The target was a bacterial radical SAM family protein, or possibly one domain of it.

Target sequence: MAFVCTHNACRSQIAEAWANKYASEGIRAVSAGTHPDEMVDPGAVRIMRSNHGIDLSGKHPKRLDEVGGIDVLVTMGCGVACPYVPGALLVEWDIPDPMGGSDEAYDEVIELIRSKVKVLIIELGCRCEIFRRASPL

Starting nanobody, numbered sequentially along the chain: QVQLVESGGGLVQAGGSLRLSCAASGSIFSVLAMGWYRQAPGKQRELVATILDANMKIYADSVKGRFTISRDNAKNTVYLQMNSLKPEDTAVYYCRHLVVDGEEPYEYWGQGTQVTVSS

Modelled complex:
């Protein structure tokens, strides 16, 4: 699955990290930006490390065409610039951008993304089992 | 235990609209997801749309912009507004609820409702 926001510096990096933490063996998460920044947001790096023990410092912002094999596309605040991936399931999240905000603003967004990722992972696992047992009715 | 009751299917001309609804009767459980799958003759059942907790919505790319999923949590009811219908949308549409009881998810399925889109 691919998480896409505008800069790939904060929200989509957080989502990728949570998804890879909670994912089963059949789920690979990546992230991208419609207009990538040069580096991951320092606030996101700090709060993910201090509050959740997750290190984002080795990540870098990138465009969607730098990642491949997308079956599920999750967008968060890319507006009319949101990418289209033929055949992919589309998920749209309304996630506020915490960049430049307080530590509390970052943690609120981090926890919101965490909860959405956990629910999404459960739904995707159930979908895979449905396909495995499907026969023409 | 839980029974799903579907309504709103039928025959419609291409470009037309239908609104499907599905209500759950029976026990009160934590409902994680409510959604619609469809199966055309000779094809596998496919996801059309799902609405999850916190109004997270998932759509197949083939229906995005034409179909809108919504839910009423108080009634455990899910709706699918289908606009700009095409002949390729012809299928049996199945309601599905994903329910969590403790740590175990359970799926409940309706019996299906036929949607037929004529050219």

None of these binders was made or assayed, so every structure and binding effect here is a prediction.

## Variant 1: M56->H

With M56->H in CDR2, the binder was predicted to bind the target far less readily. Methionine had rested against the target's V91, W93, K116 and L120, whereas the histidine variant could not be placed reliably. Losing that flexible, nonpolar contact may have been more than this interface could tolerate. The starting sequence remained the working design.

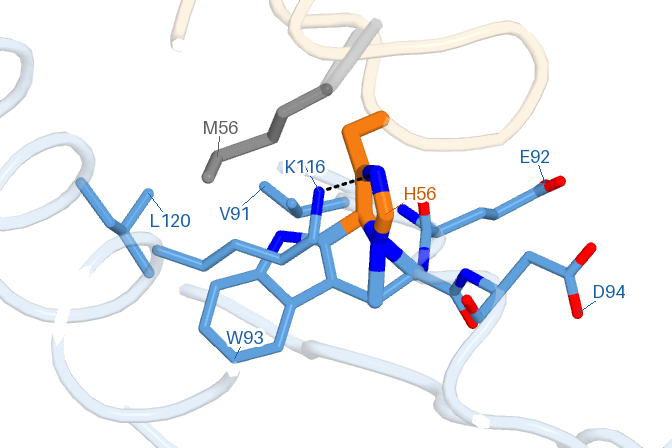
M56->H near target V91, W93, K116 and L120, with the old side chain gray, the new one orange and target residues blue. The close-ups each come from a single predicted structure, whose polar contacts are dashed; the discussion ignores those that don't recur across predictions.

## Variant 2: I58->L

The computed verdict on I58->L, also in CDR2, was strongly detrimental. Isoleucine had lain against L89 and V91 on a target strand, and leucine left no dependable model. The two are equally large and similarly hydrophobic, so the position of the branch probably mattered.

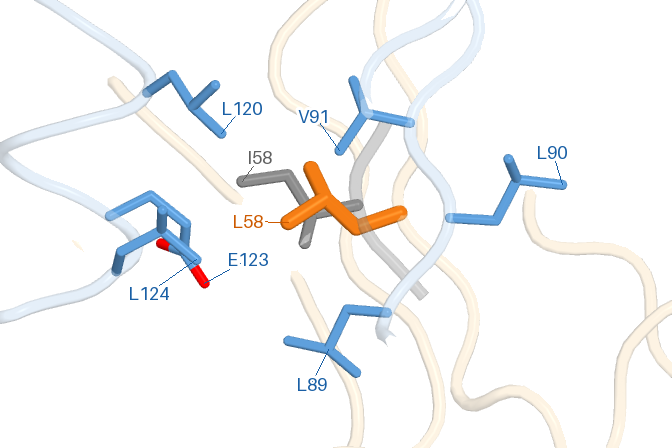
I58->L beside target L89, V91 and L120.

## Variant 3: D53->S

After D53->S, the predicted affinity was much lower. This CDR2 aspartate had made no lasting contact with the target, yet the variant's placement became uncertain. The contacts did not explain the loss, though the aspartate may have helped shape the loop.

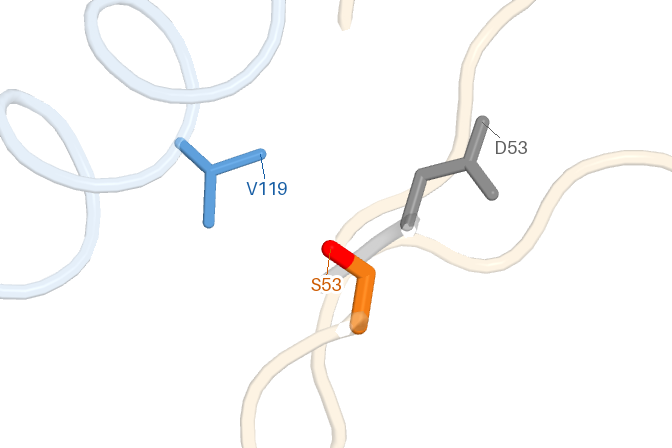
D53->S with target V119.

## Variant 4: R96->K

R96->K was likely, relative to the working design, to be very harmful to binding. The CDR3 arginine had formed a salt bridge with E123 on a target helix, and lysine yielded no convincing complex. The positive charge survived, so arginine's longer reach or its broad guanidinium group was presumably needed.

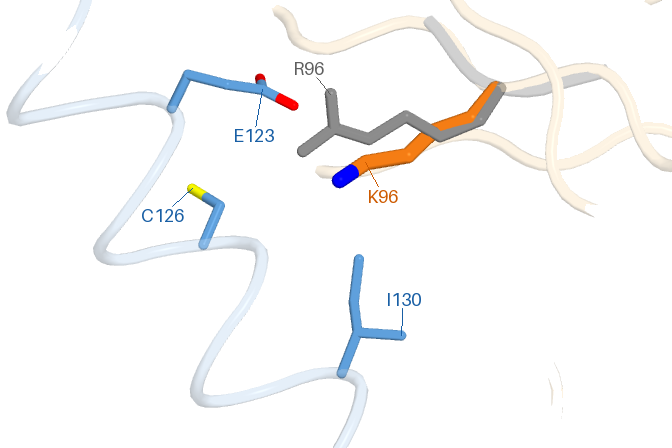
R96->K, overlaid on the earlier pose, near target E123, C126 and I130.

## Variant 5: L98->F

The modeled complex suggested that L98->F in CDR3 loosened binding. Leucine had touched the target's C126, while the phenylalanine variant had no well-defined position. A rigid ring may have been too bulky against the helix. The working design was still the starting sequence.

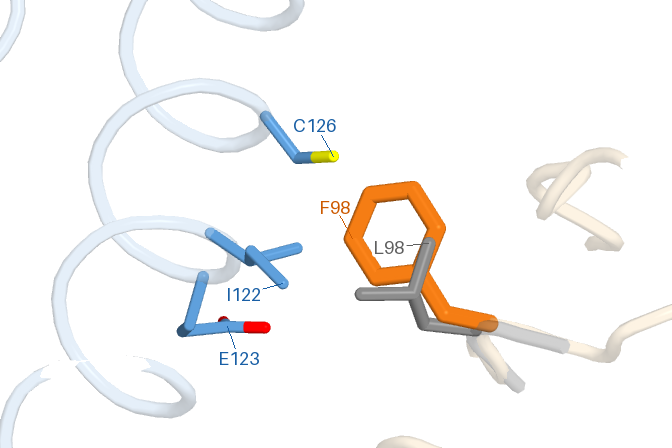
L98->F, overlaid on the earlier pose, near target I122, E123 and C126.

## Variant 6: Y59->K

With Y59->K in CDR2, the binder was expected to engage the target more readily. Tyrosine had made a main-chain hydrogen bond to the target's L90, and lysine kept it while also lying against that leucine. Elsewhere, binder I58 reached target L120 and binder E107 reached target C126.

Lysine's long aliphatic stem can cover a hydrophobic neighbor while leaving its charged tip in water, which plausibly helped seat the loop. The target's E92 was nearby, but no salt bridge from the new lysine appeared. This variant became the working design.

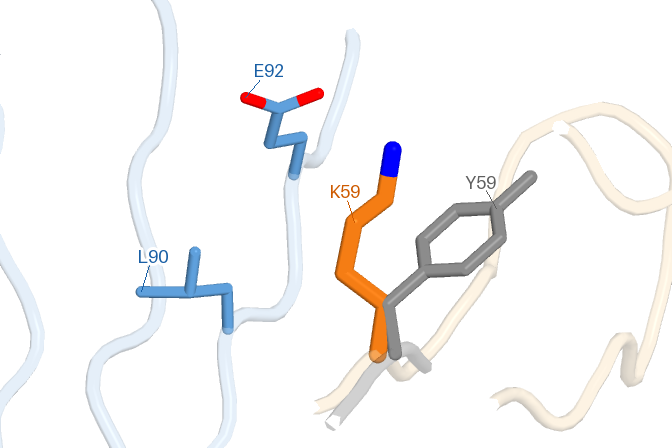
Y59->K beside target L90 and E92.

## Variant 7: I58->L

Evaluated again with K59 present, I58->L came out as detrimental to predicted binding. Leucine retained isoleucine's contacts with target V91 and L120 but lost L89. Binder K59 also stopped nestling against target L90, and a new hydrogen bond from binder T50 to target E123 evidently did not compensate. Isoleucine's beta-branched shape seemed to fit the strand better, and it stayed.

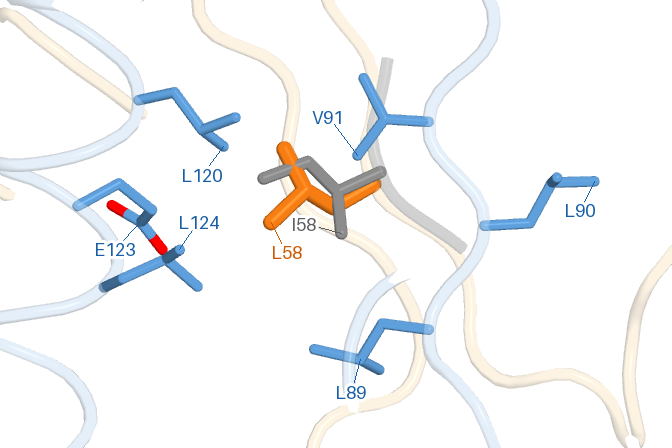
I58->L among target L89, L90, V91 and L120.

## Variant 8: M56->W

After M56->W, the computed affinity fell sharply. In the working design, methionine lay among target W93, K116, V119 and L120. Tryptophan gave no trustworthy arrangement, perhaps because its indole was too large for this space between strand and helix.

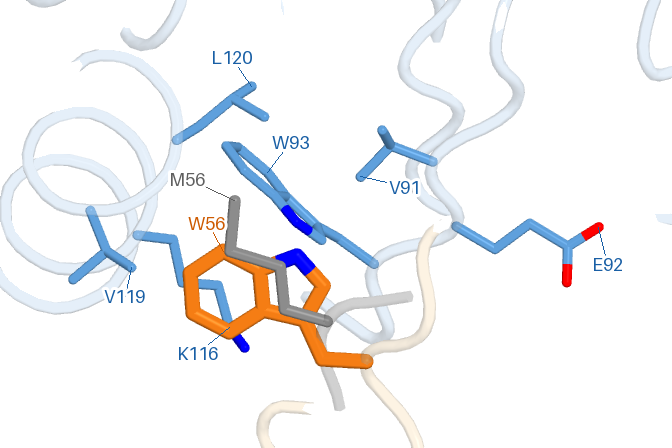
M56->W among target W93, K116, V119 and L120.

## Variant 9: K59->L

K59->L was predicted to be much worse for binding than the working design. Lysine had both hydrogen-bonded through its backbone to target L90 and leaned on it, but the leucine variant could not be positioned with confidence. Hydrophobicity alone was apparently insufficient, and lysine's length or charged end may have mattered.

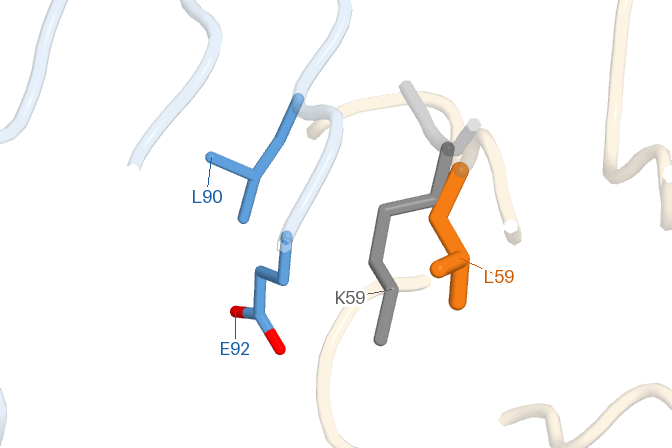
K59->L beside target L90 and E92.

## Variant 10: M56->I

Modeling indicated that M56->I greatly weakened binding. Methionine's contacts with target W93, K116, V119 and L120 gave way to an unresolved binding mode. Isoleucine is also nonpolar, but branching next to the backbone probably suited this site poorly.

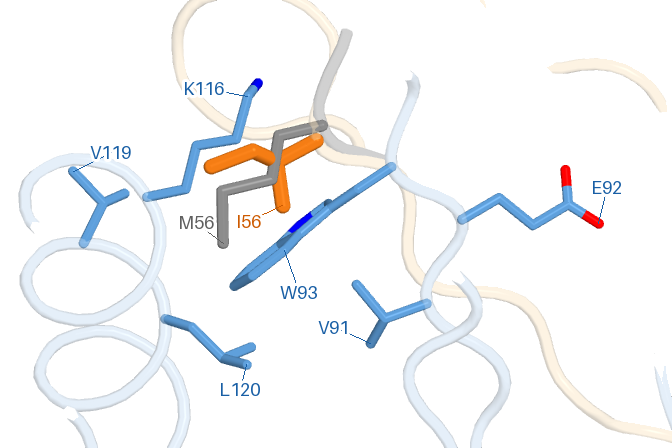
M56->I among target W93, K116, V119 and L120.

## Variant 11: I58->F

Carrying I58->F, the binder was predicted to bind much less readily. Isoleucine had fitted against target L89, V91 and L120, and no credible complex emerged with phenylalanine. Together with the leucine variants, this suggested a site selective for shape. The working design still carried only Y59->K.

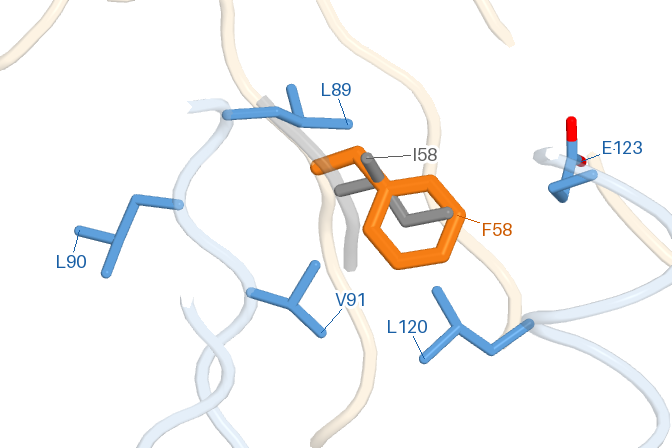
I58->F among target L89, V91 and L120.

## Variant 12: M56->H

The computed verdict on M56->H, this time alongside K59, was beneficial. Histidine gave up methionine's contacts with target V119 and L120, stayed against W93 and K116, and added a hydrogen bond to W93. Binder T50 gained a hydrogen bond to target E123, the backbone of binder N55 gained one to target K116, and binder P105 met target C126.

The same replacement had been strongly unfavorable in the starting sequence, and only residue 59 distinguished the two backgrounds. One reading is that K59 settled CDR2 so that a compact polar ring could find its hydrogen-bond partner. The working design now carried both replacements.

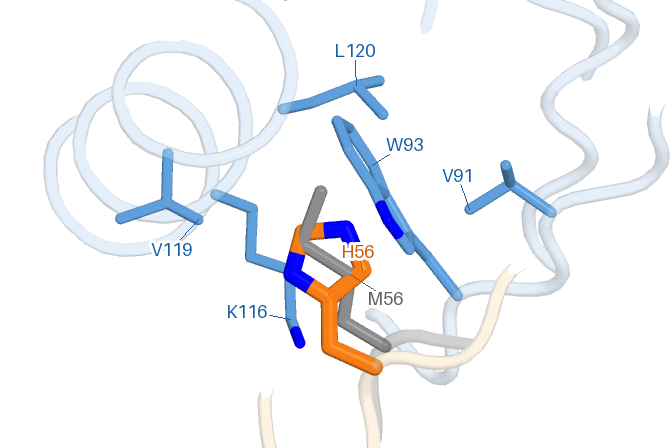
M56->H among target W93, K116, V119 and L120.

## Variant 13: T50->D

After T50->D in CDR2, the predicted affinity was far lower. Threonine had touched and hydrogen-bonded to target E123, whereas aspartate put a negative charge beside that glutamate. The binder shifted, losing its R96 salt bridge to E123, its H56 contact with target K116 and its I58 contact with target L120. Binder H56 picked up a hydrogen bond to E123, but charge repulsion most likely dominated.

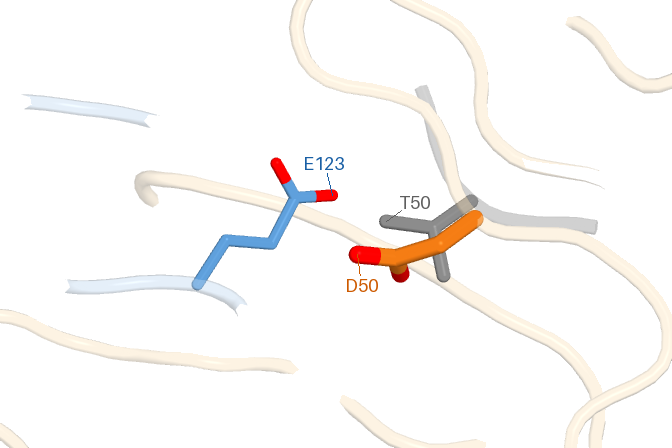
T50->D beside target E123.

## Variant 14: L98->Y

Relative to the working design, L98->Y was likely to impair binding severely. Leucine had sat against target C126, and the tyrosine variant had no reliable placement. As with phenylalanine, an aromatic ring seemed too much for this spot.

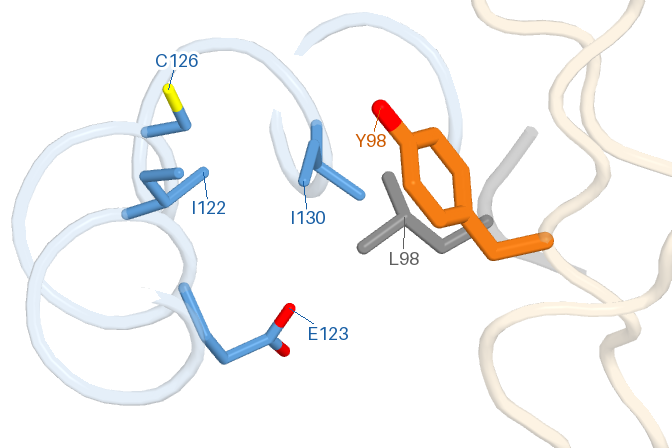
L98->Y near target I122, E123, C126 and I130.

## Variant 15: P105->Y

The modeled complex pointed to much looser binding with P105->Y in CDR3. Proline had touched target C126, while tyrosine reached target I122 and made a main-chain hydrogen bond to target R132. The binder moved, however, separating its L32 from I122 and its L98 from C126. The added bulk, or the loss of proline's backbone restraint, may have disturbed the fit along the helix.

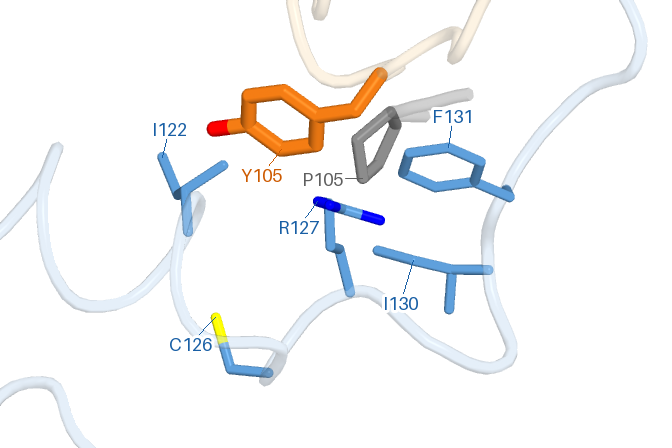
P105->Y near target I122, C126 and I130.

## Variant 16: E104->Q

With E104->Q in CDR3, the binder was predicted to bind about as before. Neither side chain made a persistent target contact, although binder E107 gained one with target I130. The charge at 104 seemed to matter little, and the replacement was not carried forward.

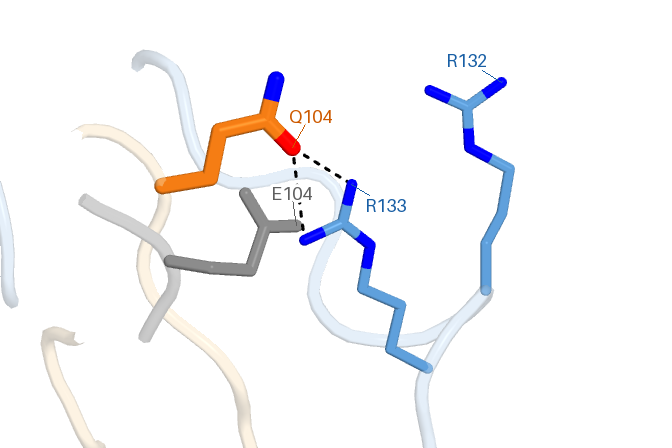
E104->Q with target R132 and R133.

## What the predictions favored

The best design was M56->H + Y59->K. It was predicted to bind far better than the starting nanobody, with moderate confidence in the modeled interface.

Final sequence: QVQLVESGGGLVQAGGSLRLSCAASGSIFSVLAMGWYRQAPGKQRELVATILDANHKIKADSVKGRFTISRDNAKNTVYLQMNSLKPEDTAVYYCRHLVVDGEEPYEYWGQGTQVTVSS

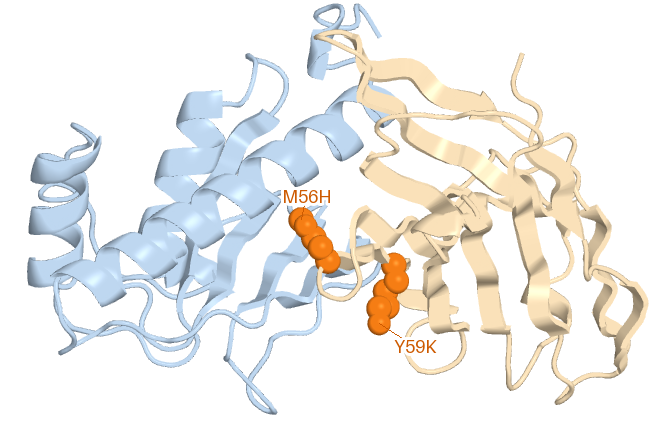
The final complex, with the target pale blue, the binder pale orange and the replaced side chains as orange spheres.

Along the target's L89 to W93 strand, the predictions favored a closely fitted CDR2. That meant lysine at binder position 59 against target L90, isoleucine at 58 against target L89, V91 and L120, and histidine at 56 hydrogen-bonding to target W93. The histidine helped only with K59 present.

On the helix, target E123 was best served by the binder's neutral T50 hydroxyl and R96 salt bridge, and target C126 by the compact, nonpolar L98 and P105. Binder L32, L47, L52 and D61 also lined the interface but were never varied.

The predictions argued against an acid facing target E123, large aromatics at binder positions 56, 58, 98 and 105, isoleucine at 56 and leucine at 59. Even mild changes such as I58->L, R96->K and D53->S were costly in the models, the last despite having no steady target contact to lose.